Designing a minibinder against a Companilactobacillus DUF1828 protein

The target is a DUF1828 domain-containing protein from Companilactobacillus, and the sequence used here may be just one domain of it. Its site consists of a helix, the loop leading into it, and part of a nearby helix.

Target sequence: MDTVEMRKAYFEWLRENEKYTELSTNSIRIETPFLDNSLEHIVLYVTNDNPKIIITDNGRTLDNLETHGFTFKIGSPRYILLHSILKMFDLDIFDGEVHIECMEEDFPFAKQKILQGLIRINDLTFLNDVD

Starting design, a helical minibinder of 64 residues: SKMTIEELKEKAEELLEEDPDNEEEVYYEIIDLVVDFAKENGEDVEEVALEVYEHIQEFLEERQ

A model of the two together, with the target as the first chain:
């Protein structure tokens, strides 16, 4: 197997396993092959906020953590970890949603940042801390 | 030339002493330092954050 065939195989798989759905003229849903800690696909939402776009998880990640009893009290270890991850990947929380703003041409890098951040945040459920 | 983990801990202590009643702003600044340190030193941000957190807890316990 050569490098051209390996790269082609992966991109063809990715194209088949990632679905973009137009929800409206200003919004897109992206079903990704990446999994959260419940083994469900991570879903991203892109909205146009002219001149920028916003990529968000629609609040699913923090809602799942809170539903399972994980809290983020200021100064707690989970609070510091959460906000350090957010800052490292240029993410914010707005109205309970993890999000990133970018220019449209930066979408691929912004998508990778929020995916990495969401995976890290989901993994906070596996940390054995003393909060 | 790079900041050491001990220097980071000292800066976190200074921030806690400067404005002990504005907890959210103090932690925002500490998190900035943690992230900058992790980027500058190529270290895992979660490990740096936990080490600073543990130091802060020891510092605060000594004051109580």
């Amino acid at each position: 197997m050569d490098t051209v065939e390996m790269r082609k195989a992966y991109f063809e798989w990715l194209r088949e396993n990632e679905k973009y759905t137009e929800l409206s003229t200003n919004s897109i849903r992206i079903e990704t092959p990446f999994l959260d800690n419940s083994l469900e696909h991570i879903v991203l939402y892109v909205t146009n906020d002219n001149p920028k776009i916003i990529i968000t998880d629609n609040g699913r990640t923090l809602d799942n953590l809170e539903t399972h009893g994980f809290t983020f009290k200021i100064g707690s270890p989970r609070y510091i970890l959460l906000h350090s991850i957010l800052k490292m990947f240029d993410l914010d929380i707005f109205d309970g949603e993890v999000h990133i703003e970018c220019m449209e041409e930066d979408f691929p890098f912004a998508k990778q940042k929020i995916l990495q951040g969401l995976i890290r945040i989901n993994d906070l459920t596996f940390l054995n801390d003393v909060d | 030339s790079k900041m050491t983990i001990e220097e980071l801990k000292e800066k976190a202590e200074e921030l806690l002493e400067e404005d002990p009643d504005n907890e959210e702003e103090v932690y925002y600044e500490i998190i900035d330092l943690v992230v900058d340190f992790a980027k500058e030193n190529g270290e895992d941000v979660e490990e740096v954050a936990l080490e600073v957190y543990e130091h802060i807890q020891e510092f605060l316990e000594e004051r109580q």

The structures here are computed models, so every effect on binding is a prediction, not a measurement. Each candidate carries one or two substitutions and is compared with the template, the best design up to that point. Residues numbered 74 and higher belong to the target, and those with lower numbers to the binder.

At the start, the binder's second helix runs from the target's I74 and G75, met by E23, E24 and Y27, to the target's K87 and M88, met by Y28, D32, V35 and K39, with I31 in between. On the binder's third helix, V45, E46, L50 and Y53 cover the target from M88 back to S76. The binder's D44 and E46 form salt bridges with the target's R120.

The first candidate, A38S with E51K, scores above the starting design. Position 38, on the second helix, only grazes the target's M88 as either alanine or serine. Position 51, on the third helix, goes from a negative to a positive charge but has no lasting contact with the target in either form. The contacts do not explain the gain, and neither substitution can be credited alone. Both are carried forward in the new template.

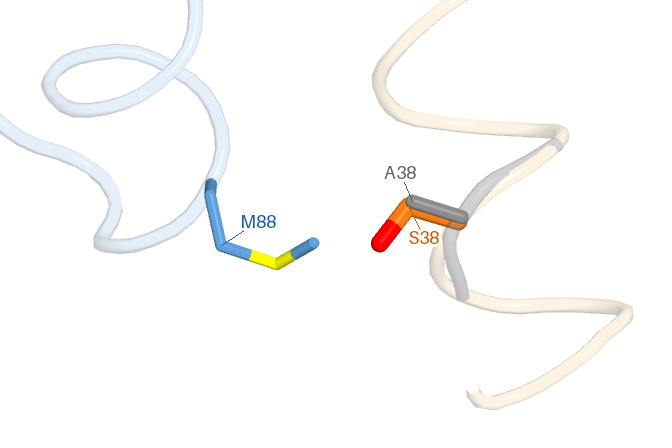
A38S near the target's M88, with the old side chain in gray, the new one in orange and the target in blue. These views use one predicted model apiece and draw its polar contacts as dashes; the discussion ignores those that don't recur across predictions.

E24S with V35M scores far below the template. The model cannot place this candidate on the target with confidence, so only the old contacts are known: E24 lies against the target's I74, and V35 nestles among S84, K87 and M88. Serine shortens the reach toward I74, while methionine may be too long for the space valine fills. Either could be responsible.

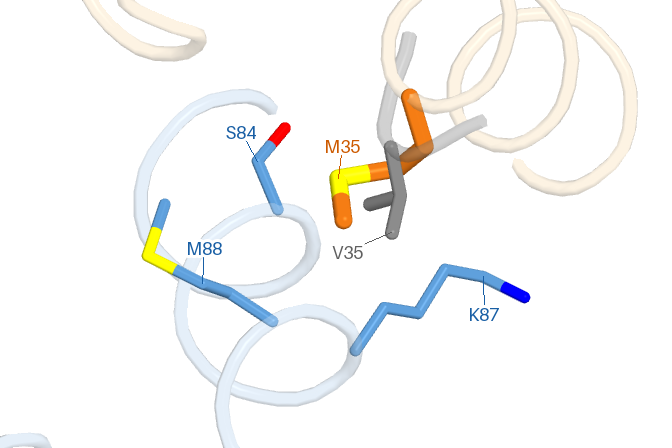
V35M beside the target's S84, K87 and M88.

With V34I and E46D, the candidate scores level with the template. V34, on the second helix, brushes the target's S84, and isoleucine extends this faint contact to I80. The shorter D46 retains the salt bridge to R120 and the contact with L81 but no longer reaches I85, and the binder's V45 loses S84. Keeping the charge pair may be why the shorter acid is tolerated. The template is unchanged.

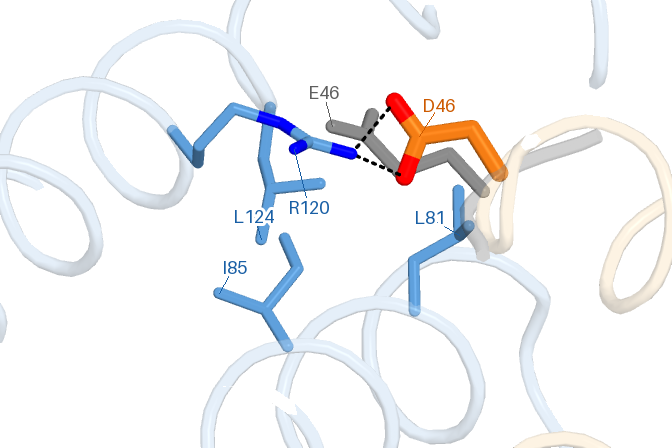
E46D with the target's L81, I85, R120 and L124.

Combining E24D and K39D gives a candidate that scores far below the template. D24 still rests on the target's I74, as glutamate does. At position 39, lysine lies against M88, whereas aspartate hardly reaches it. Trading lysine's long carbon chain for a short acid next to methionine is a plausible cause, although a cost from E24D cannot be excluded.

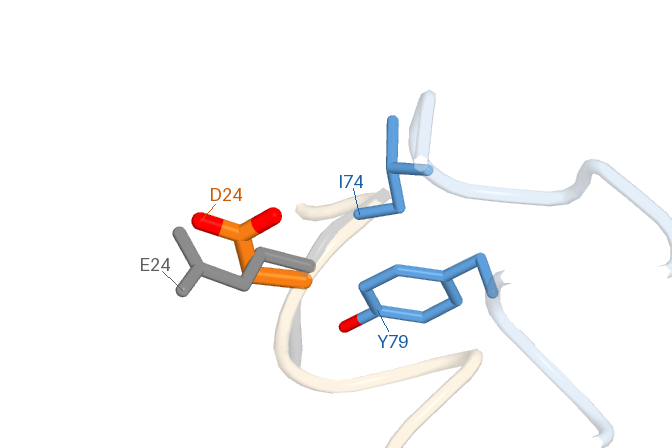
E24D near the target's I74 and Y79.

E46K with A49G also scores far below. K46 still touches the target's L81, but it gives up I85 and the salt bridge, bringing a positive charge toward R120. A49 lightly touches I80, L81 and S84, and glycine retains only faint contact with I80 and L81. The contrast with D46 suggests that the negative charge matters, but glycine also tends to destabilize helices and may share the blame.

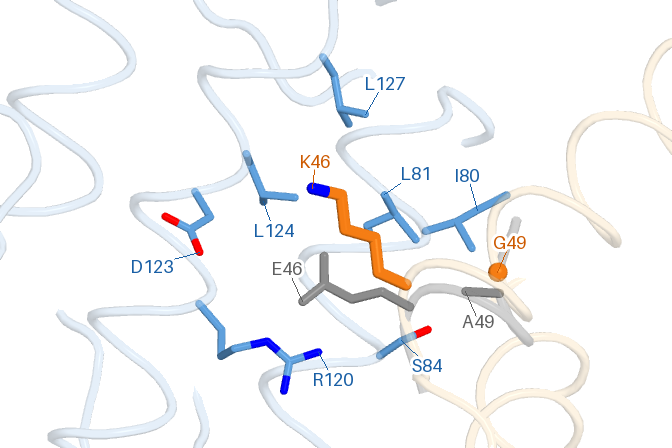
E46K and A49G among the target's I80, L81, S84, R120, D123, L124 and L127.

On its own, V45I scores far below the template. Both valine and isoleucine, near the start of the third helix, sit against the target's S84 and M88, so the contacts do not reveal the cause. Since the side chain gains only a methylene group, a reasonable inference is that this hydrophobic spot is already full.

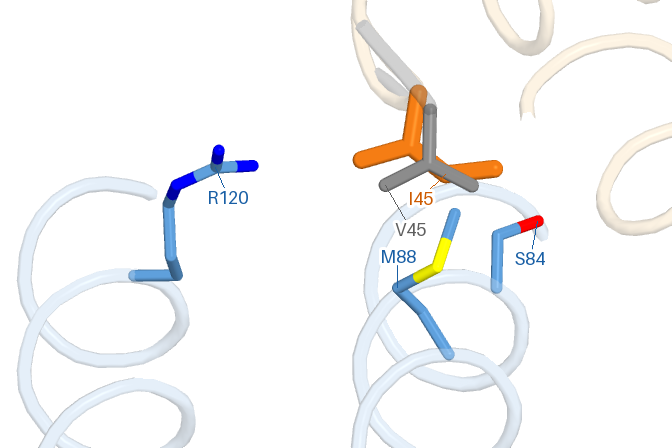
V45I with the target's S84, M88 and R120.

The Y53W candidate scores above the template. Tyrosine lies over the target's S76, P77 and I80, where the loop enters the helix. Tryptophan covers the same residues and adds a hydrogen bond to the backbone of G75. Its broad indole ring offers both a hydrophobic face and an NH donor, which probably accounts for the gain. Elsewhere on the binder, A49 settles onto I80, Y27 leaves I80, and D32 stops packing against K87 while keeping its salt bridge. W53 joins S38 and K51 in the template.

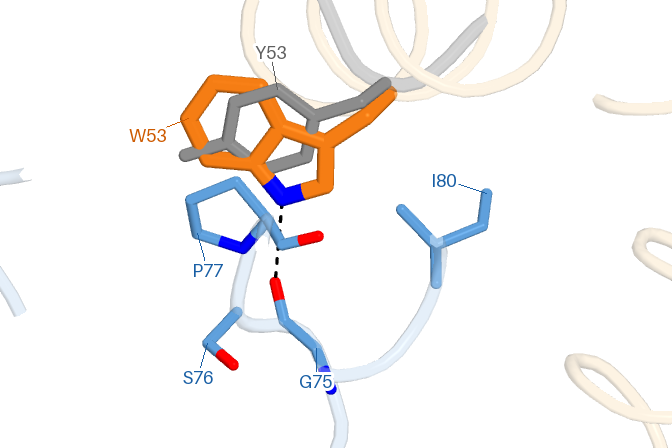
Y53W against the target's G75, S76, P77 and I80.

Y27L scores below this new template. Here Y27, on the second helix, spans the target's I74, G75 and Y79. Leucine holds on to I74 and Y79 but loses G75, and a new contact between the binder's I31 and I80 does not make up the difference. A flat aromatic ring seems to cover this loop better than a shorter, branched chain.

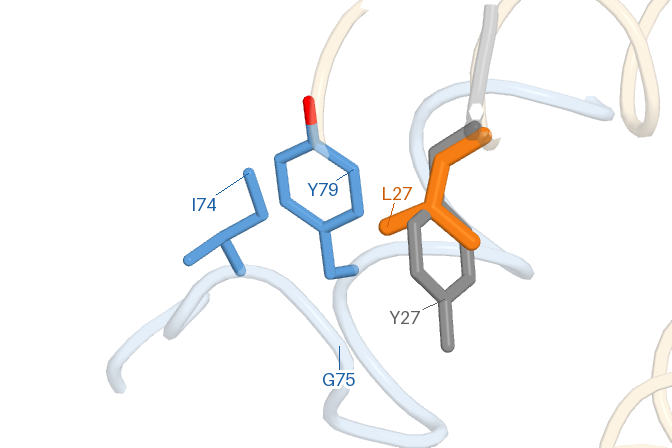
Y27L beside the target's I74, G75 and Y79.

For D32Y, the score is about the same as the template's. The aspartate on the second helix forms a salt bridge with the target's K87, while tyrosine lies against that lysine instead. An aromatic ring can rest along lysine's carbon chain, so one kind of interaction may be standing in for the other. The template retains D32.

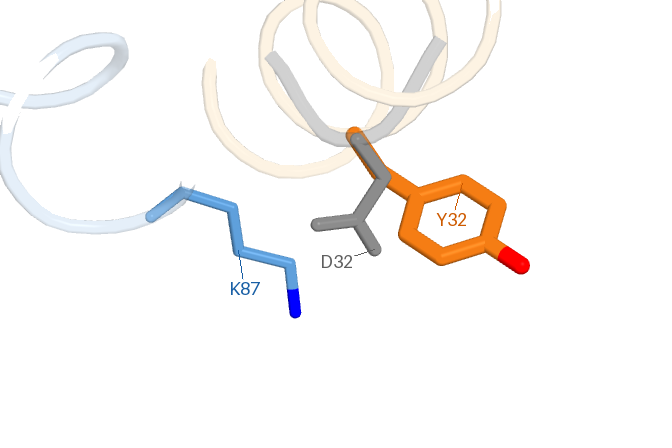
D32Y next to the target's K87.

The pair E13D and F37Y likewise scores on a par with the template. Position 13 is on the first helix and position 37 on the second, and neither makes sustained contact with the target before or after. Conservative changes away from the interface would be expected to matter little, and these are not kept.

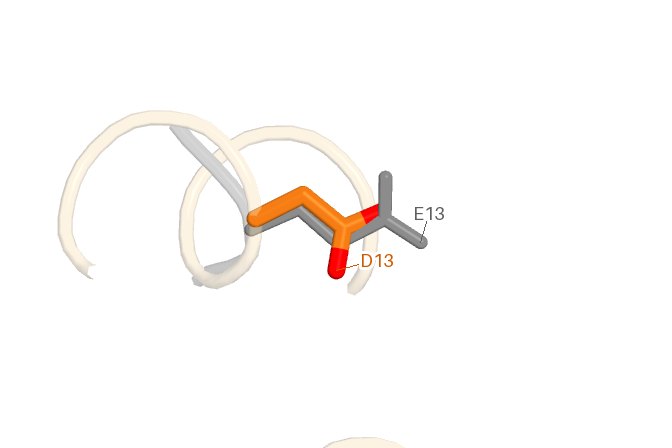
E13D, with no target residue close enough to be drawn.

V45D together with A49G scores far below the template. No reliable bound arrangement emerges for this candidate. In the template, V45 presses on the target's S84 and M88, and A49 on I80. Aspartate would put a charge in a close-fitting, largely nonpolar spot, and glycine would remove the methyl group that meets I80. Both look unfavorable, but their shares cannot be separated.

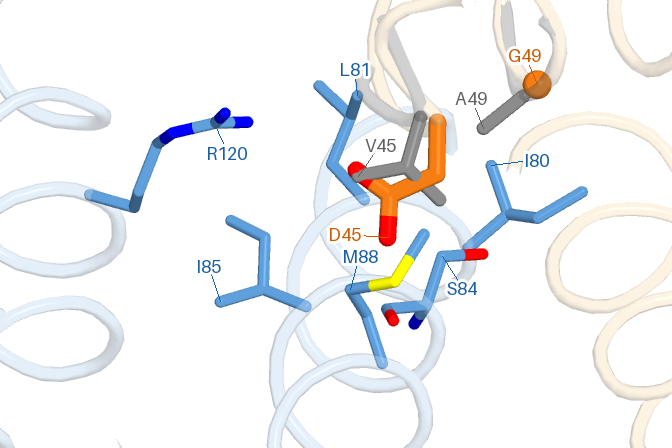
V45D and A49G, laid onto the earlier design's pose, with the target's I80, L81, S84, I85, M88 and R120.

A candidate carrying E23F and W53H scores below the template. F23 keeps glutamate's contact with the target's I74 and also reaches G75. H53 still lies over S76, P77 and I80, but the hydrogen bond to the G75 backbone is gone. Tyrosine lacks that bond too, which points to position 53 as the likelier source of the drop, though E23F is not tested alone.

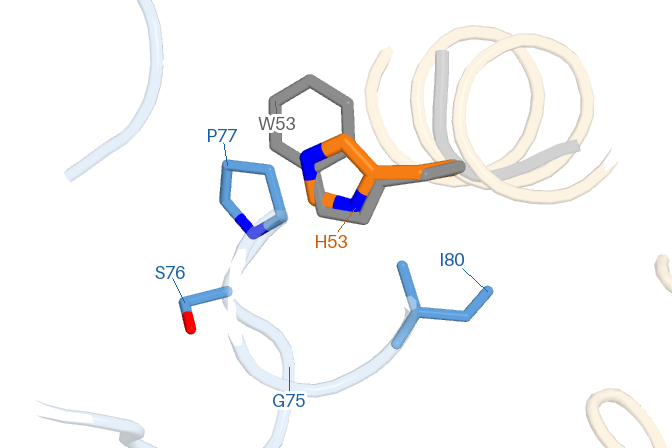
W53H with the target's G75, S76, P77 and I80.

The single substitution K39W scores far below. Tryptophan contacts the target's M88 just as lysine does, while the binder's Y28 picks up H83 and A49 loses I80. These distant changes suggest that the bulky ring shifts how the binder sits. Taken with K39D, the result may reflect a preference for a slender, flexible side chain, a positive charge, or both.

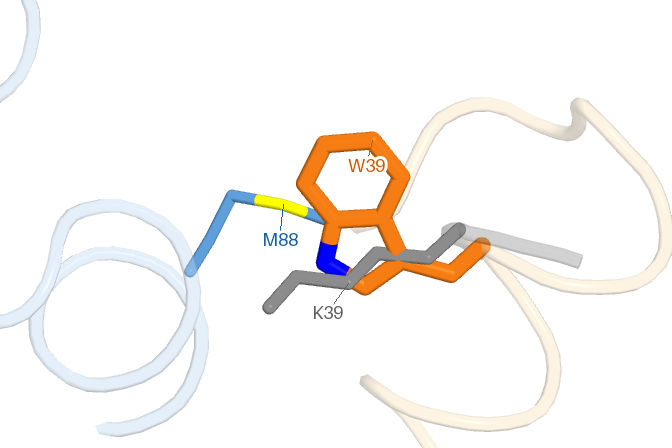
K39W beside the target's M88.

I30M scores about even with the template. Isoleucine and methionine at this second-helix position both just skim the target's I80, and the neighboring I31 loses its contact with S84. A flexible hydrophobic residue of similar size appears to be accommodated without adding anything, so I30 stays.

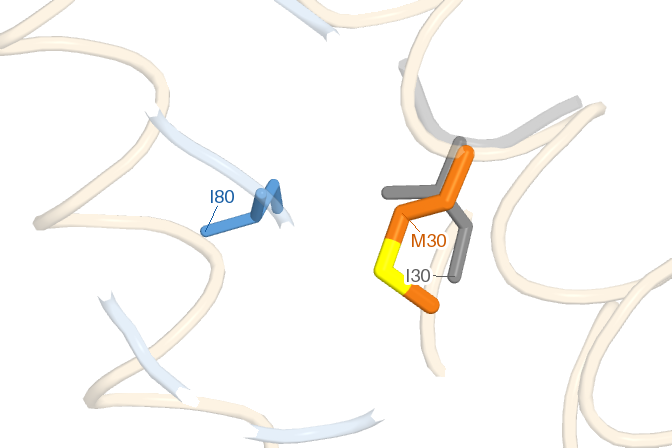
I30M near the target's I80.

When I30F is paired with L50F, the candidate scores far below the template. F30 makes fuller contact with the target's I80, and the binder's Y27 and I31 move onto I80 as well, but A49 and W53 lose it and Y27 leaves Y79. F50 only grazes L81, which leucine meets firmly. The added rings seem to favor the second helix at the expense of the third, though it is unclear which does more harm.

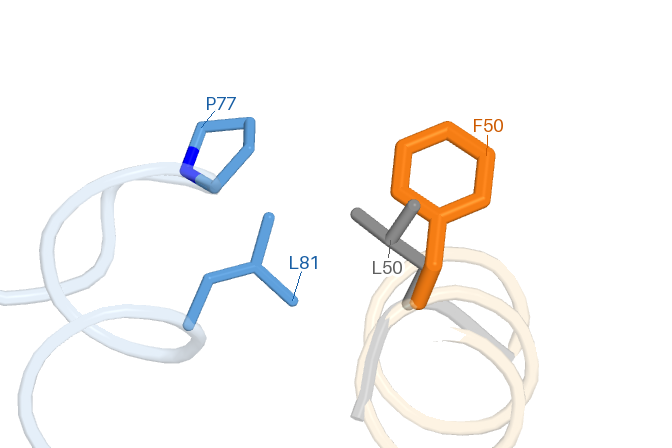
L50F with the target's P77 and L81.

E24L with L50R scores far below the template as well. Its position on the target is too uncertain for new contacts to be read. The substitutions remove the glutamate beside the target's I74 and replace the leucine on L81 with a long, charged side chain, probably a poor match for that nonpolar surface. Every change at 24 or 50 so far accompanies a large drop, but always alongside another substitution.

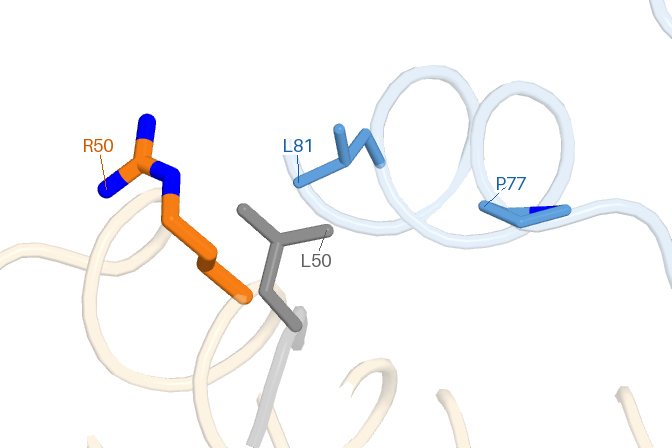
L50R near the target's P77 and L81.

The score for E23L with D44F is about equal to the template's. L23 has only slight contact with the target's I74, less than glutamate has. F44, in the loop before the third helix, gives up the salt bridge and merely brushes R120, while the binder's I31 gains I80. The D44 bridge appears dispensable, perhaps because E46 remains to pair with R120. Neither substitution is carried forward.

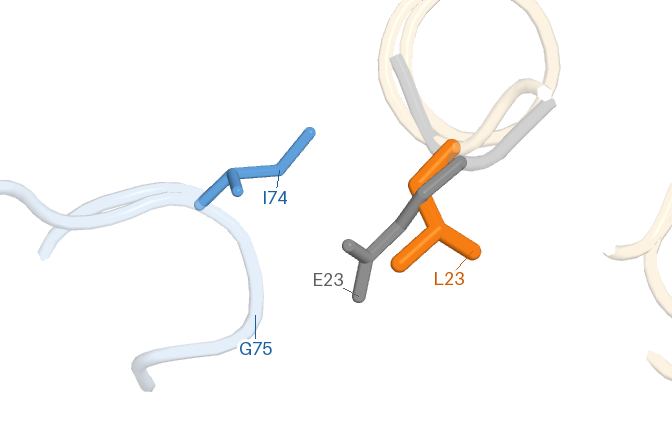
E23L beside the target's I74 and G75.

V35A with K39R scores below the template. Alanine keeps valine's contact with the target's K87 but loses S84 and M88, and the binder's I31 also loses S84. R39 stays on M88 and adds a hydrogen bond to the backbone of K87. Because arginine preserves lysine's charge and contact, the gap left by alanine is the more likely cause, although the pair does not prove it.

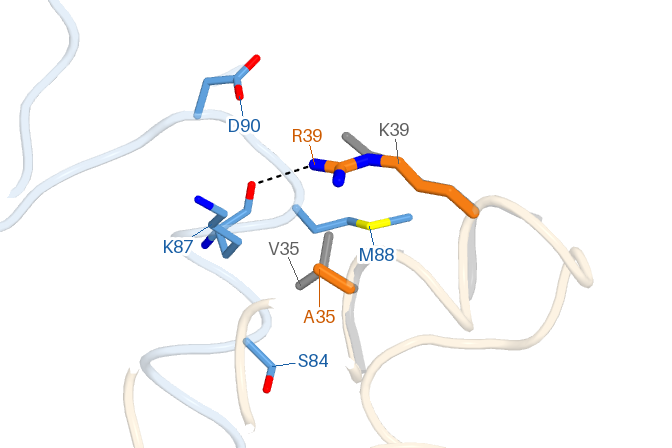
V35A and K39R with the target's S84, K87, M88 and D90.

The best design overall is the template carrying A38S, E51K and Y53W. It scores above the starting design, and its interface is predicted with confidence.

Final design: SKMTIEELKEKAEELLEEDPDNEEEVYYEIIDLVVDFSKENGEDVEEVALKVWEHIQEFLEERQ

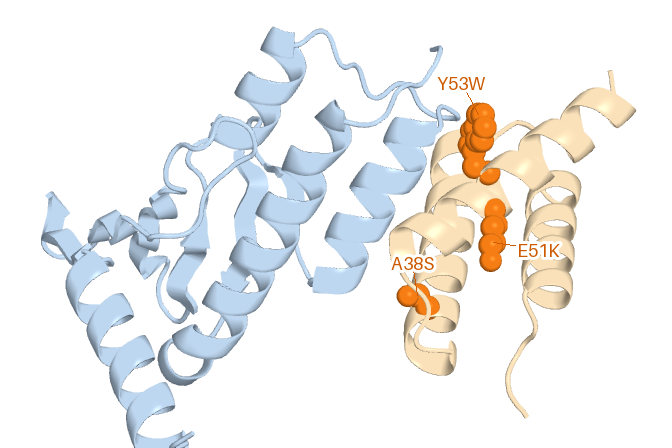
The whole final complex, with the target in pale blue, the binder in pale orange and the side chains that differ from the start as orange spheres.

The predictions favor aromatic side chains at the loop end of this site: tryptophan at binder position 53, covering the target's S76, P77 and I80 and hydrogen bonding to G75, and tyrosine at 27, across I74, G75 and Y79. Along the target helix they favor closely fitting aliphatic residues. The clearest case is V45 against S84 and M88, where even isoleucine is costly. Paired substitutions suggest also keeping V35 beside it, A49 on I80 and L50 on L81, as well as E24 by I74. I31 rests on H83 and S84 but is untested.

For the charged positions, the predictions favor an acid at binder position 46, facing the target's R120, and lysine at 39, along M88. The salt bridges from D32 and D44 look replaceable. The changes to avoid are extra bulk at 45, a large ring at 39 and leucine at 27, and, on the less direct evidence of pairs, an acid at 39 or 45, a positive charge at 46, glycine at 49, and larger or smaller side chains in place of V35, or larger ones in place of L50.